Client: My target is a DUF433 domain-containing protein from a Chloroflexota bacterium: MQQCTKYIVRNPEILGGEPIIRGTRVPVWAVVRTFHYTPDLDYLCEAYPHVARAALEDALAFYESHREELDRLIAENEADDED

My starting design is an 80-residue minibinder: RRRLRAPSVQPFDSEAELIAFLRENGIDATAEEIEALIDGERAPRLRRLFRERGLSAAVHPDPKTGRYYLNVFPRRARAQ

Predicted complex (target, then binder):
């Protein structure tokens, strides 16, 4: 497990090592995407009641320094799969 | 009765409850497919069912409480 910031870690056994909130399986890209649709930190806290406000803020800040990676993860979630 | 909405993050007390919710909303998911989403693996049939509704989804369990959180997002319209 790699600690990137106070609240953001990478664990190769969780989601292939993508950025997650420490102590959870919440992917940073999902927090970012939720905020992009509803840019309201109070709403974000309500949507992720199992995650500390400071951790959600840290995830949004982490996005600003890792935009290419997180945008790719969002795009992969939306991508079509072969059947 | 809860509805499948986007964007949303909704909690479920069990995997069975999540599956029942999806079925009630016309998305017939198997436990294997839910576990694949949780693990970051492909679930092509389930992902297609969401995509056909203009949606994408992620599932993240909370090991502290045993709850399952379903994130549902509208798919972005493709830019011209």
């Amino acid at each position: 497990m790699q600690q990137c910031t106070k609240y953001i870690v990478r664990n190769p056994e969780i989601l292939g090592g993508e950025p997650i909130i420490r102590g959870t399986r919440v992917p940073v890209w999902a927090v970012v995407r939720t905020f992009h649709y509803t840019p309201d930190l109070d709403y974000l806290c309500e949507a992720y009641p199992h995650v500390a406000r400071a951790a959600l803020e840290d995830a949004l800040a982490f996005y600003e320094s890792h935009r290419e990676e997180l945008d790719r993860l969002i795009a992969e979630n939306e991508a079509d799969d072969e059947d | 009765r809860r509805r499948l909405r986007a964007p949303s993050v909704q909690p479920f007390d069990s995997e069975a409850e999540l599956i029942a919710f999806l079925r009630e909303n016309g998305i017939d998911a198997t436990a294997e497919e839910i576990e694949a989403l949780i693990d970051g693996e492909r679930a092509p049939r389930l992902r297609r069912l969401f995509r056909e509704r203009g949606l994408s989804a992620a599932v993240h369990p909370d090991p502290k409480t045993g709850r399952y959180y379903l994130n549902v997002f509208p798919r972005r319209a493709r830019a011209q």

How does it sit on the target?

Consultant: Every structure and outcome here is computed, with no binder made or measured. The binder's strands lie against the target's W29, Y37, Y48 and their neighbours, while its second helix meets the target's R25. Several binder arginines face the target's acidic tail, D80 to D83. Each mutant is built from and compared with the best design so far, which I call the reference.

Client: I'm thinking about P7->F, H60->I and R75->Y together. In the binder, P7 rests on the target's Y37, H60 on its V26 and P27, and R75 bonds to its E78 backbone and pairs with its D80. Worth it?

Consultant: Probably not; binding is predicted to fall sharply. No reliable bound arrangement emerges. Losing the salt bridge may contribute, but the three changes can't be judged separately.

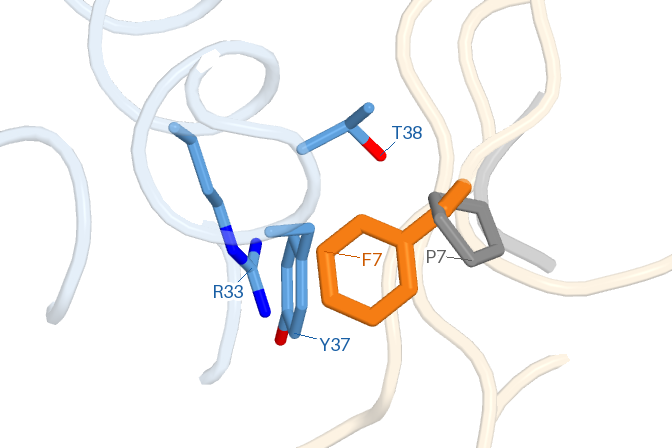
P7->F, laid onto the reference's pose near target R33, Y37 and T38, with the old side chain gray, the new one orange and target residues blue. These views use one predicted model apiece and draw its polar contacts as dashes; the text goes by what most predictions agree on, which may be fewer bonds.

Client: Consider R42->E, where the arginine forms a salt bridge with the target's D81. Does it raise, lower or preserve binding?

Consultant: It lowers predicted binding. The glutamate only grazes the target's D81 and E82. Binder A43 gains a backbone hydrogen bond to that D81, but binder R47 loses its bonds to the target's E76 and A79 backbone. An acid probably repels the acidic tail and shifts it.

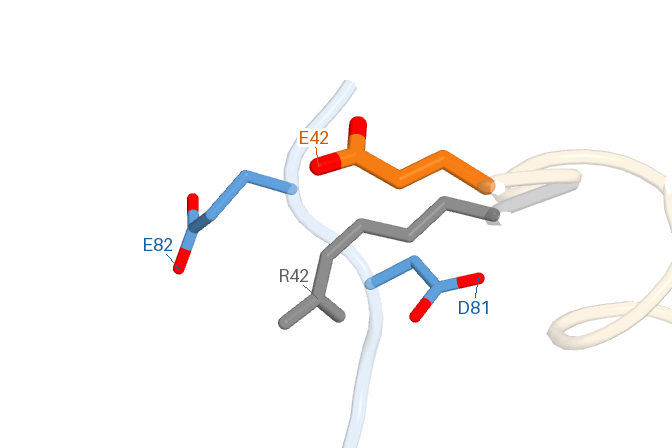
R42->E beside target D81 and E82.

Client: Binder R51 lies against the target's D80 and pairs with its charge. Could you say whether R51->W is favourable?

Consultant: No, it is predicted to be strongly unfavourable. The mutant can't be placed on the target with confidence. Tryptophan adds bulk and removes a positive charge, which likely suits this acidic stretch poorly.

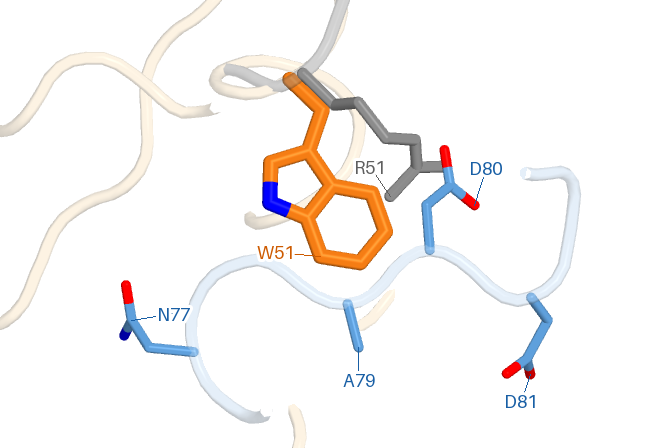
R51->W with target N77, A79, D80 and D81.

Client: Binder P44, in the third helix, sits against the target's D81. Would swapping the reference for the P44->R mutant improve our hit?

Consultant: No, a large setback is predicted. No convincing complex appears, despite the added positive charge near acids. Proline's compact, rigid ring may be what shapes this part of the helix.

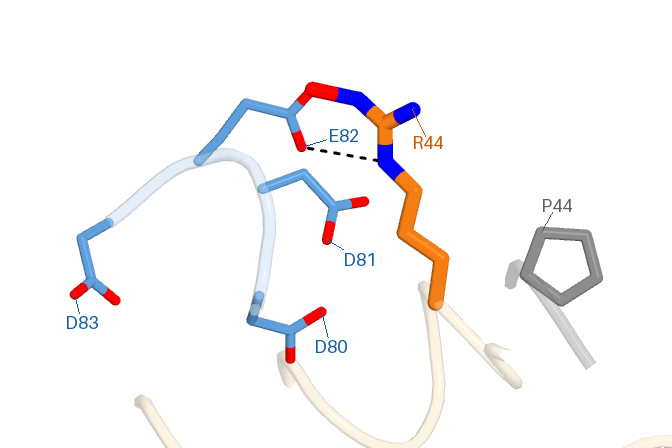
P44->R with target D80, D81, E82 and D83.

Client: Binder Y69, on the third strand, leans on the target's H50. Does the Y69->H mutant bind more tightly than the reference?

Consultant: No, modelled binding is weaker. The histidine touches the target's P49 instead. Binder A57 also loses its backbone bond to target N77, and binder P61 leaves target R25. The smaller ring may seat the strands differently.

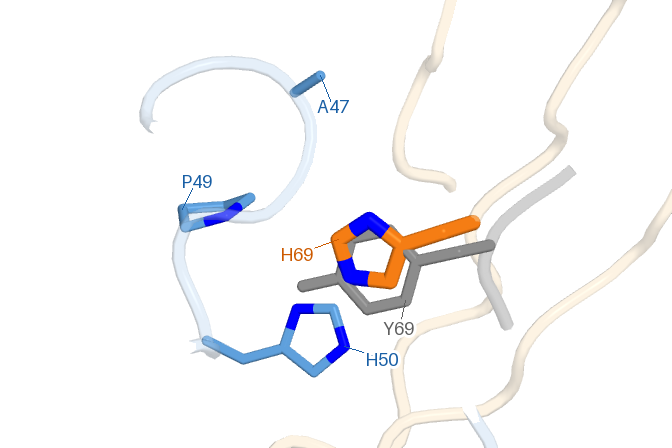
Y69->H near target A47, P49 and H50.

Client: Binder E35, in the second helix, has no lasting contact with the target. Will the target be bound less tightly after E35->R?

Consultant: No, more tightly, by prediction, so this mutant becomes the reference. The arginine has no lasting contact either, so contacts don't explain the gain. A more positive binder may suit this acidic target at long range.

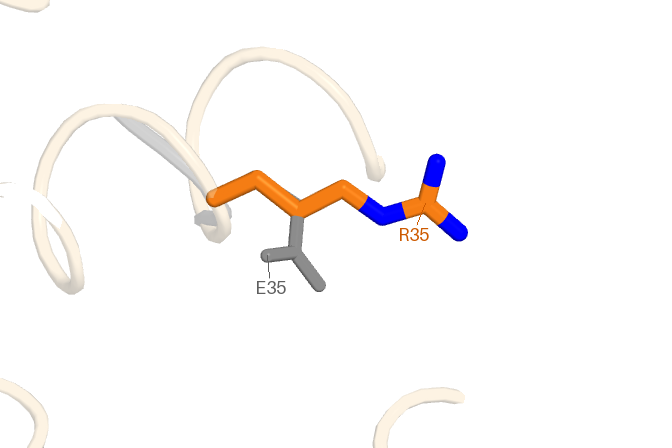
E35->R, with no target residue near enough to draw.

Client: I'm thinking about P74->R. This third-strand proline rests on the target's Y37, and its backbone hydrogen-bonds to the target's R33 and Y37. Worth it?

Consultant: Probably not; a steep fall in binding is predicted. The mutant finds no dependable position on the target. A long, charged side chain may fit poorly against Y37, particularly with the target's own R33 nearby.

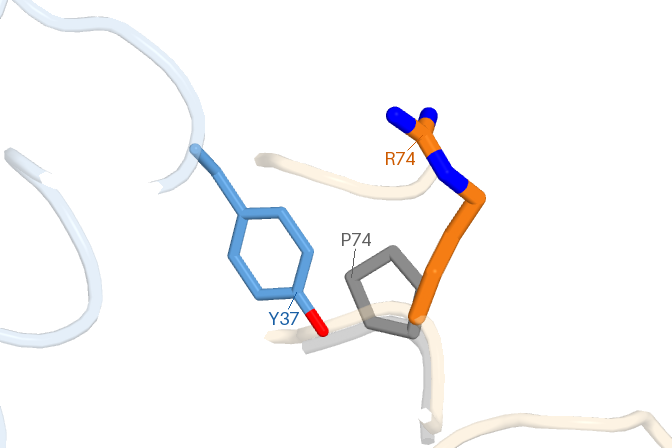
P74->R beside target Y37.

Client: Consider D39->N, where the binder's aspartate makes a salt bridge with the target's R25. Does it raise, lower or preserve binding?

Consultant: It roughly preserves predicted binding, and the reference keeps D39. The asparagine hydrogen-bonds to the same arginine, which suggests that a neutral polar partner can do this job.

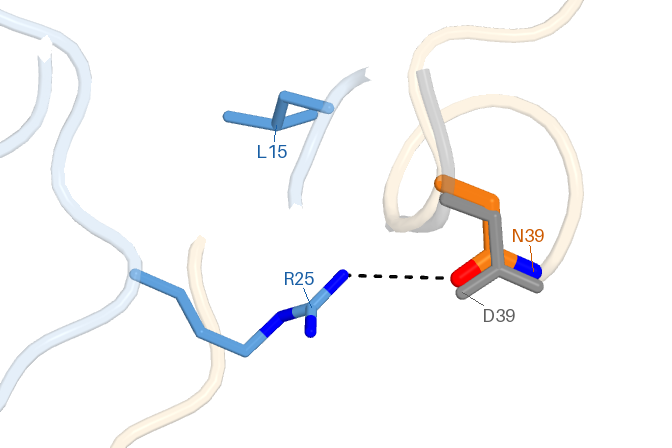
D39->N with target L15 and R25.

Client: Binder R47 hydrogen-bonds to the backbone of the target's E76, N77 and A79, and lies against its D81 in a salt bridge. Is R47->Y favourable?

Consultant: No, the prediction is very unfavourable, with no trustworthy bound structure. Arginine can donate several hydrogen bonds where the target's last helix ends while also pairing with an acid. Tyrosine's single hydroxyl probably can't replace that network.

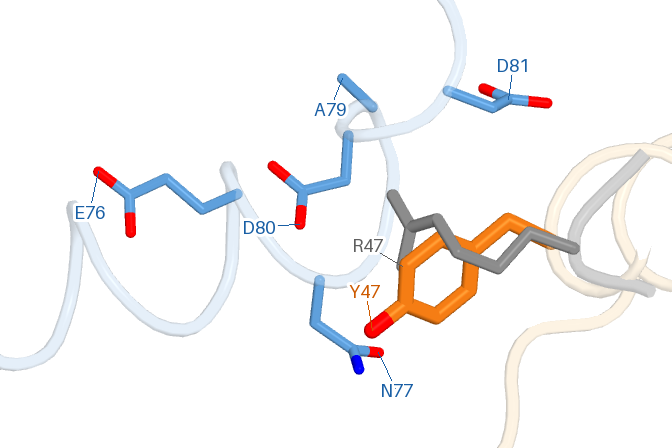
R47->Y with target E76, N77, A79, D80 and D81.

Client: Binder P61, on the second strand, touches the target's R25. Would moving to the P61->E mutant improve our hit?

Consultant: No, it is a major predicted setback. The glutamate makes no stable contact, even with that arginine. Binder V9 loses target Y48, binder H60 loses target P27, and binder S56 loses its hydrogen bond to target N77, though binder P44 picks up target D83. The proline may hold a shape that the wider interface depends on.

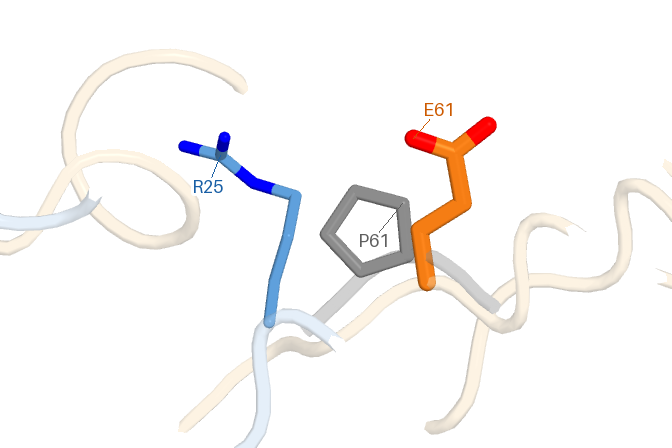
P61->E beside target R25.

Client: Binder I38 hydrogen-bonds through its backbone to the target's R25. Does the I38->L mutant bind more tightly than the reference?

Consultant: No, computed binding is much weaker. That bond survives, but binder A57 loses its backbone bond to target N77, and binder R76 comes away from target E78. Leucine branches farther from the backbone than isoleucine, which may alter how the second helix packs within the binder.

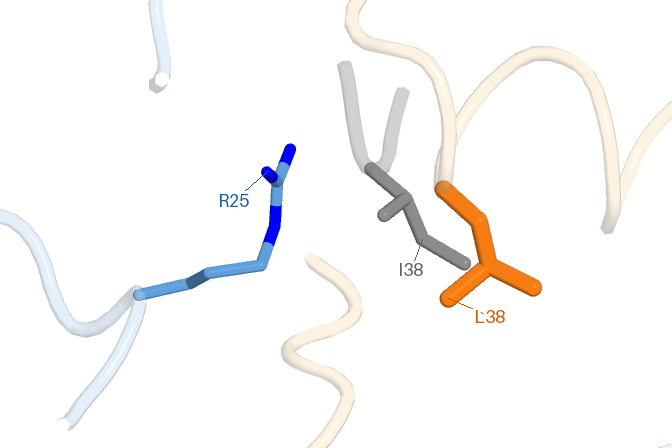
I38->L beside target R25.

Client: Binder D62, on the second strand, lies against the target's H50. Will the target be bound less tightly after D62->H?

Consultant: Yes, far less tightly in the prediction. The new histidine still touches H50, but the binder's V9, P61 and F73 lose the target's Y48, R25 and A30, respectively. A small acid may suit this spot better than a second ring, which could displace the strands.

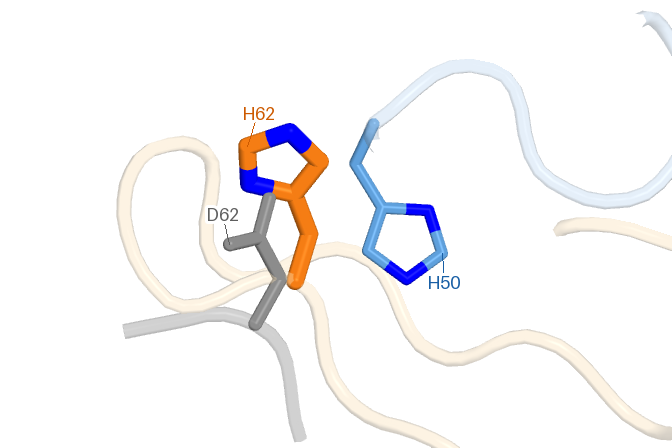
D62->H beside target H50.

Client: I'm thinking about V9->T, I38->V and A77->V together. Binder V9 touches target A47 and Y48, binder I38 has its backbone bond to target R25, and binder A77, in a loop, has no regular partner. Worth it?

Consultant: Probably, yes. A gain in binding is predicted, and all three join E35->R in the reference. The threonine keeps only target A47, V38 retains the backbone bond, and V77 still lacks a partner. These contacts don't explain the gain, and no single change can take the credit. Valine does keep isoleucine's branching next to the backbone, which leucine lacks.

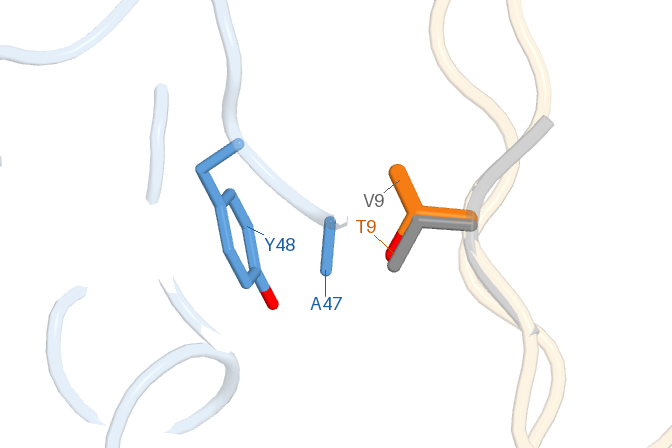
V9->T with target A47 and Y48.

Client: Consider R75->Q. This loop arginine bonds to the target's E78 backbone and pairs with its D80. Does the change raise, lower or preserve binding?

Consultant: It is expected to lower it. The glutamine just brushes the target's R33 and E78. Binder R51 gains contact with target A79, including a backbone bond, while binder R42 stops resting against target D81. The missing charge pair with D80 is a likely cost.

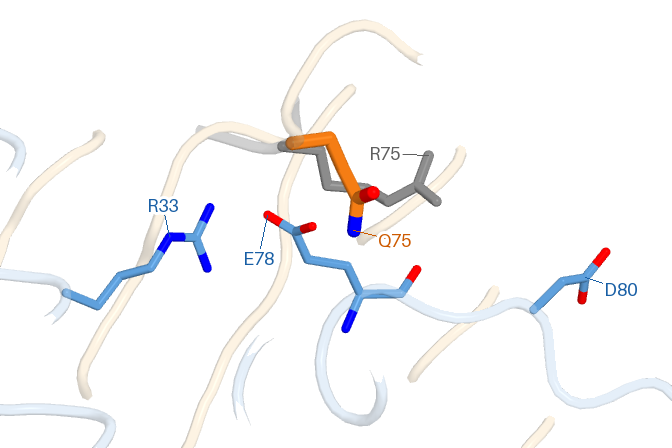
R75->Q with target R33, E78 and D80.

Client: Could you say whether P74->L is favourable? The proline still sits on the target's Y37, with backbone bonds to that residue and the target's R33.

Consultant: Yes, it is predicted to be favourable, and it enters the reference. Leucine keeps both bonds and the contact with Y37. Binder R51 gains a salt bridge to target D81, and binder P63 meets target T24. In exchange, the binder loses R42's packing against target D81, S56's bond to target R33 and P61's contact with target R25. Given the arginine result, this site seems to favor a hydrophobic side chain, and it need not be proline.

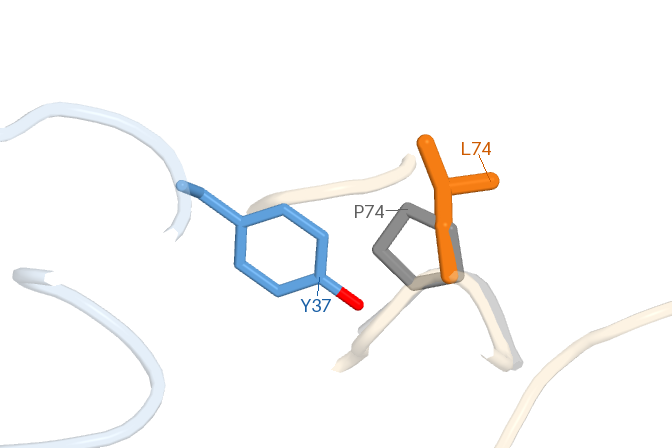
P74->L beside target Y37.

Client: Binder P44 still rests on the target's D81. Would swapping the reference for the P44->G mutant improve our hit?

Consultant: No, a severe setback is predicted, and the bound arrangement becomes uncertain. Glycine removes the ring and loosens the backbone. Since arginine also fares badly here, proline's shape and stiffness probably matter.

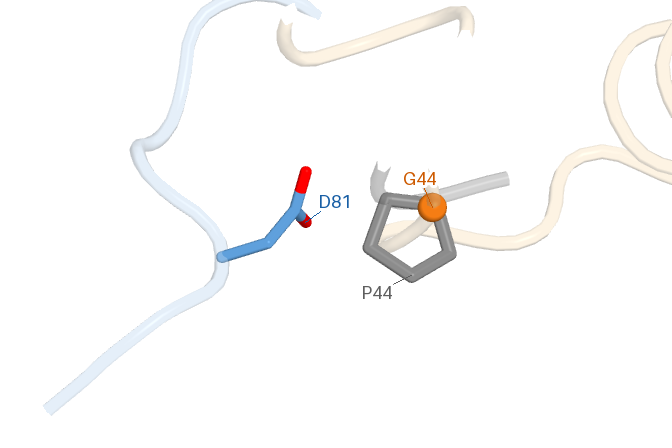
P44->G, laid onto the reference's pose beside target D81.

Client: Which design comes out best overall?

Consultant: The one carrying V9->T, E35->R, I38->V, P74->L and A77->V. Its predicted binding is far better than the starting design's, and its interface is modelled with confidence.

Its sequence is: RRRLRAPSTQPFDSEAELIAFLRENGIDATAEEIRALVDGERAPRLRRLFRERGLSAAVHPDPKTGRYYLNVFLRRVRAQ

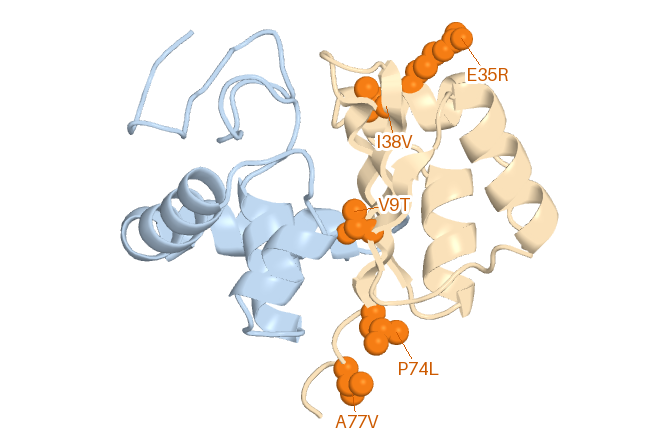
The whole final complex, with the target pale blue, the binder pale orange and side chains that differ from the start as orange spheres.

Client: So what does this target want from a binder?

Consultant: The predictions favor arginines at binder positions 42, 47, 51 and 75, facing the target's acidic tail and the backbone just before it. They also favor a hydrophobic third strand, with L74 on target Y37 and Y69 on target H50. Binder F73 spans the target's W29, A30, R33 and Y37, though no mutant probes it.

In supporting roles, they favor prolines at binder positions 44 and 61, aspartate at 62, and isoleucine or valine at 38. Either aspartate or asparagine at 39 can partner the target's R25, and arginine is preferred to glutamate at 35 even without direct contact.

They argue against trading the tail-facing arginines for acidic, neutral or aromatic residues, and against leucine at 38 or histidine at 62 or 69. They also warn against putting arginine at 44 or 74, or glutamate at 61: even beside an opposite charge on the target, local shape appears to come first.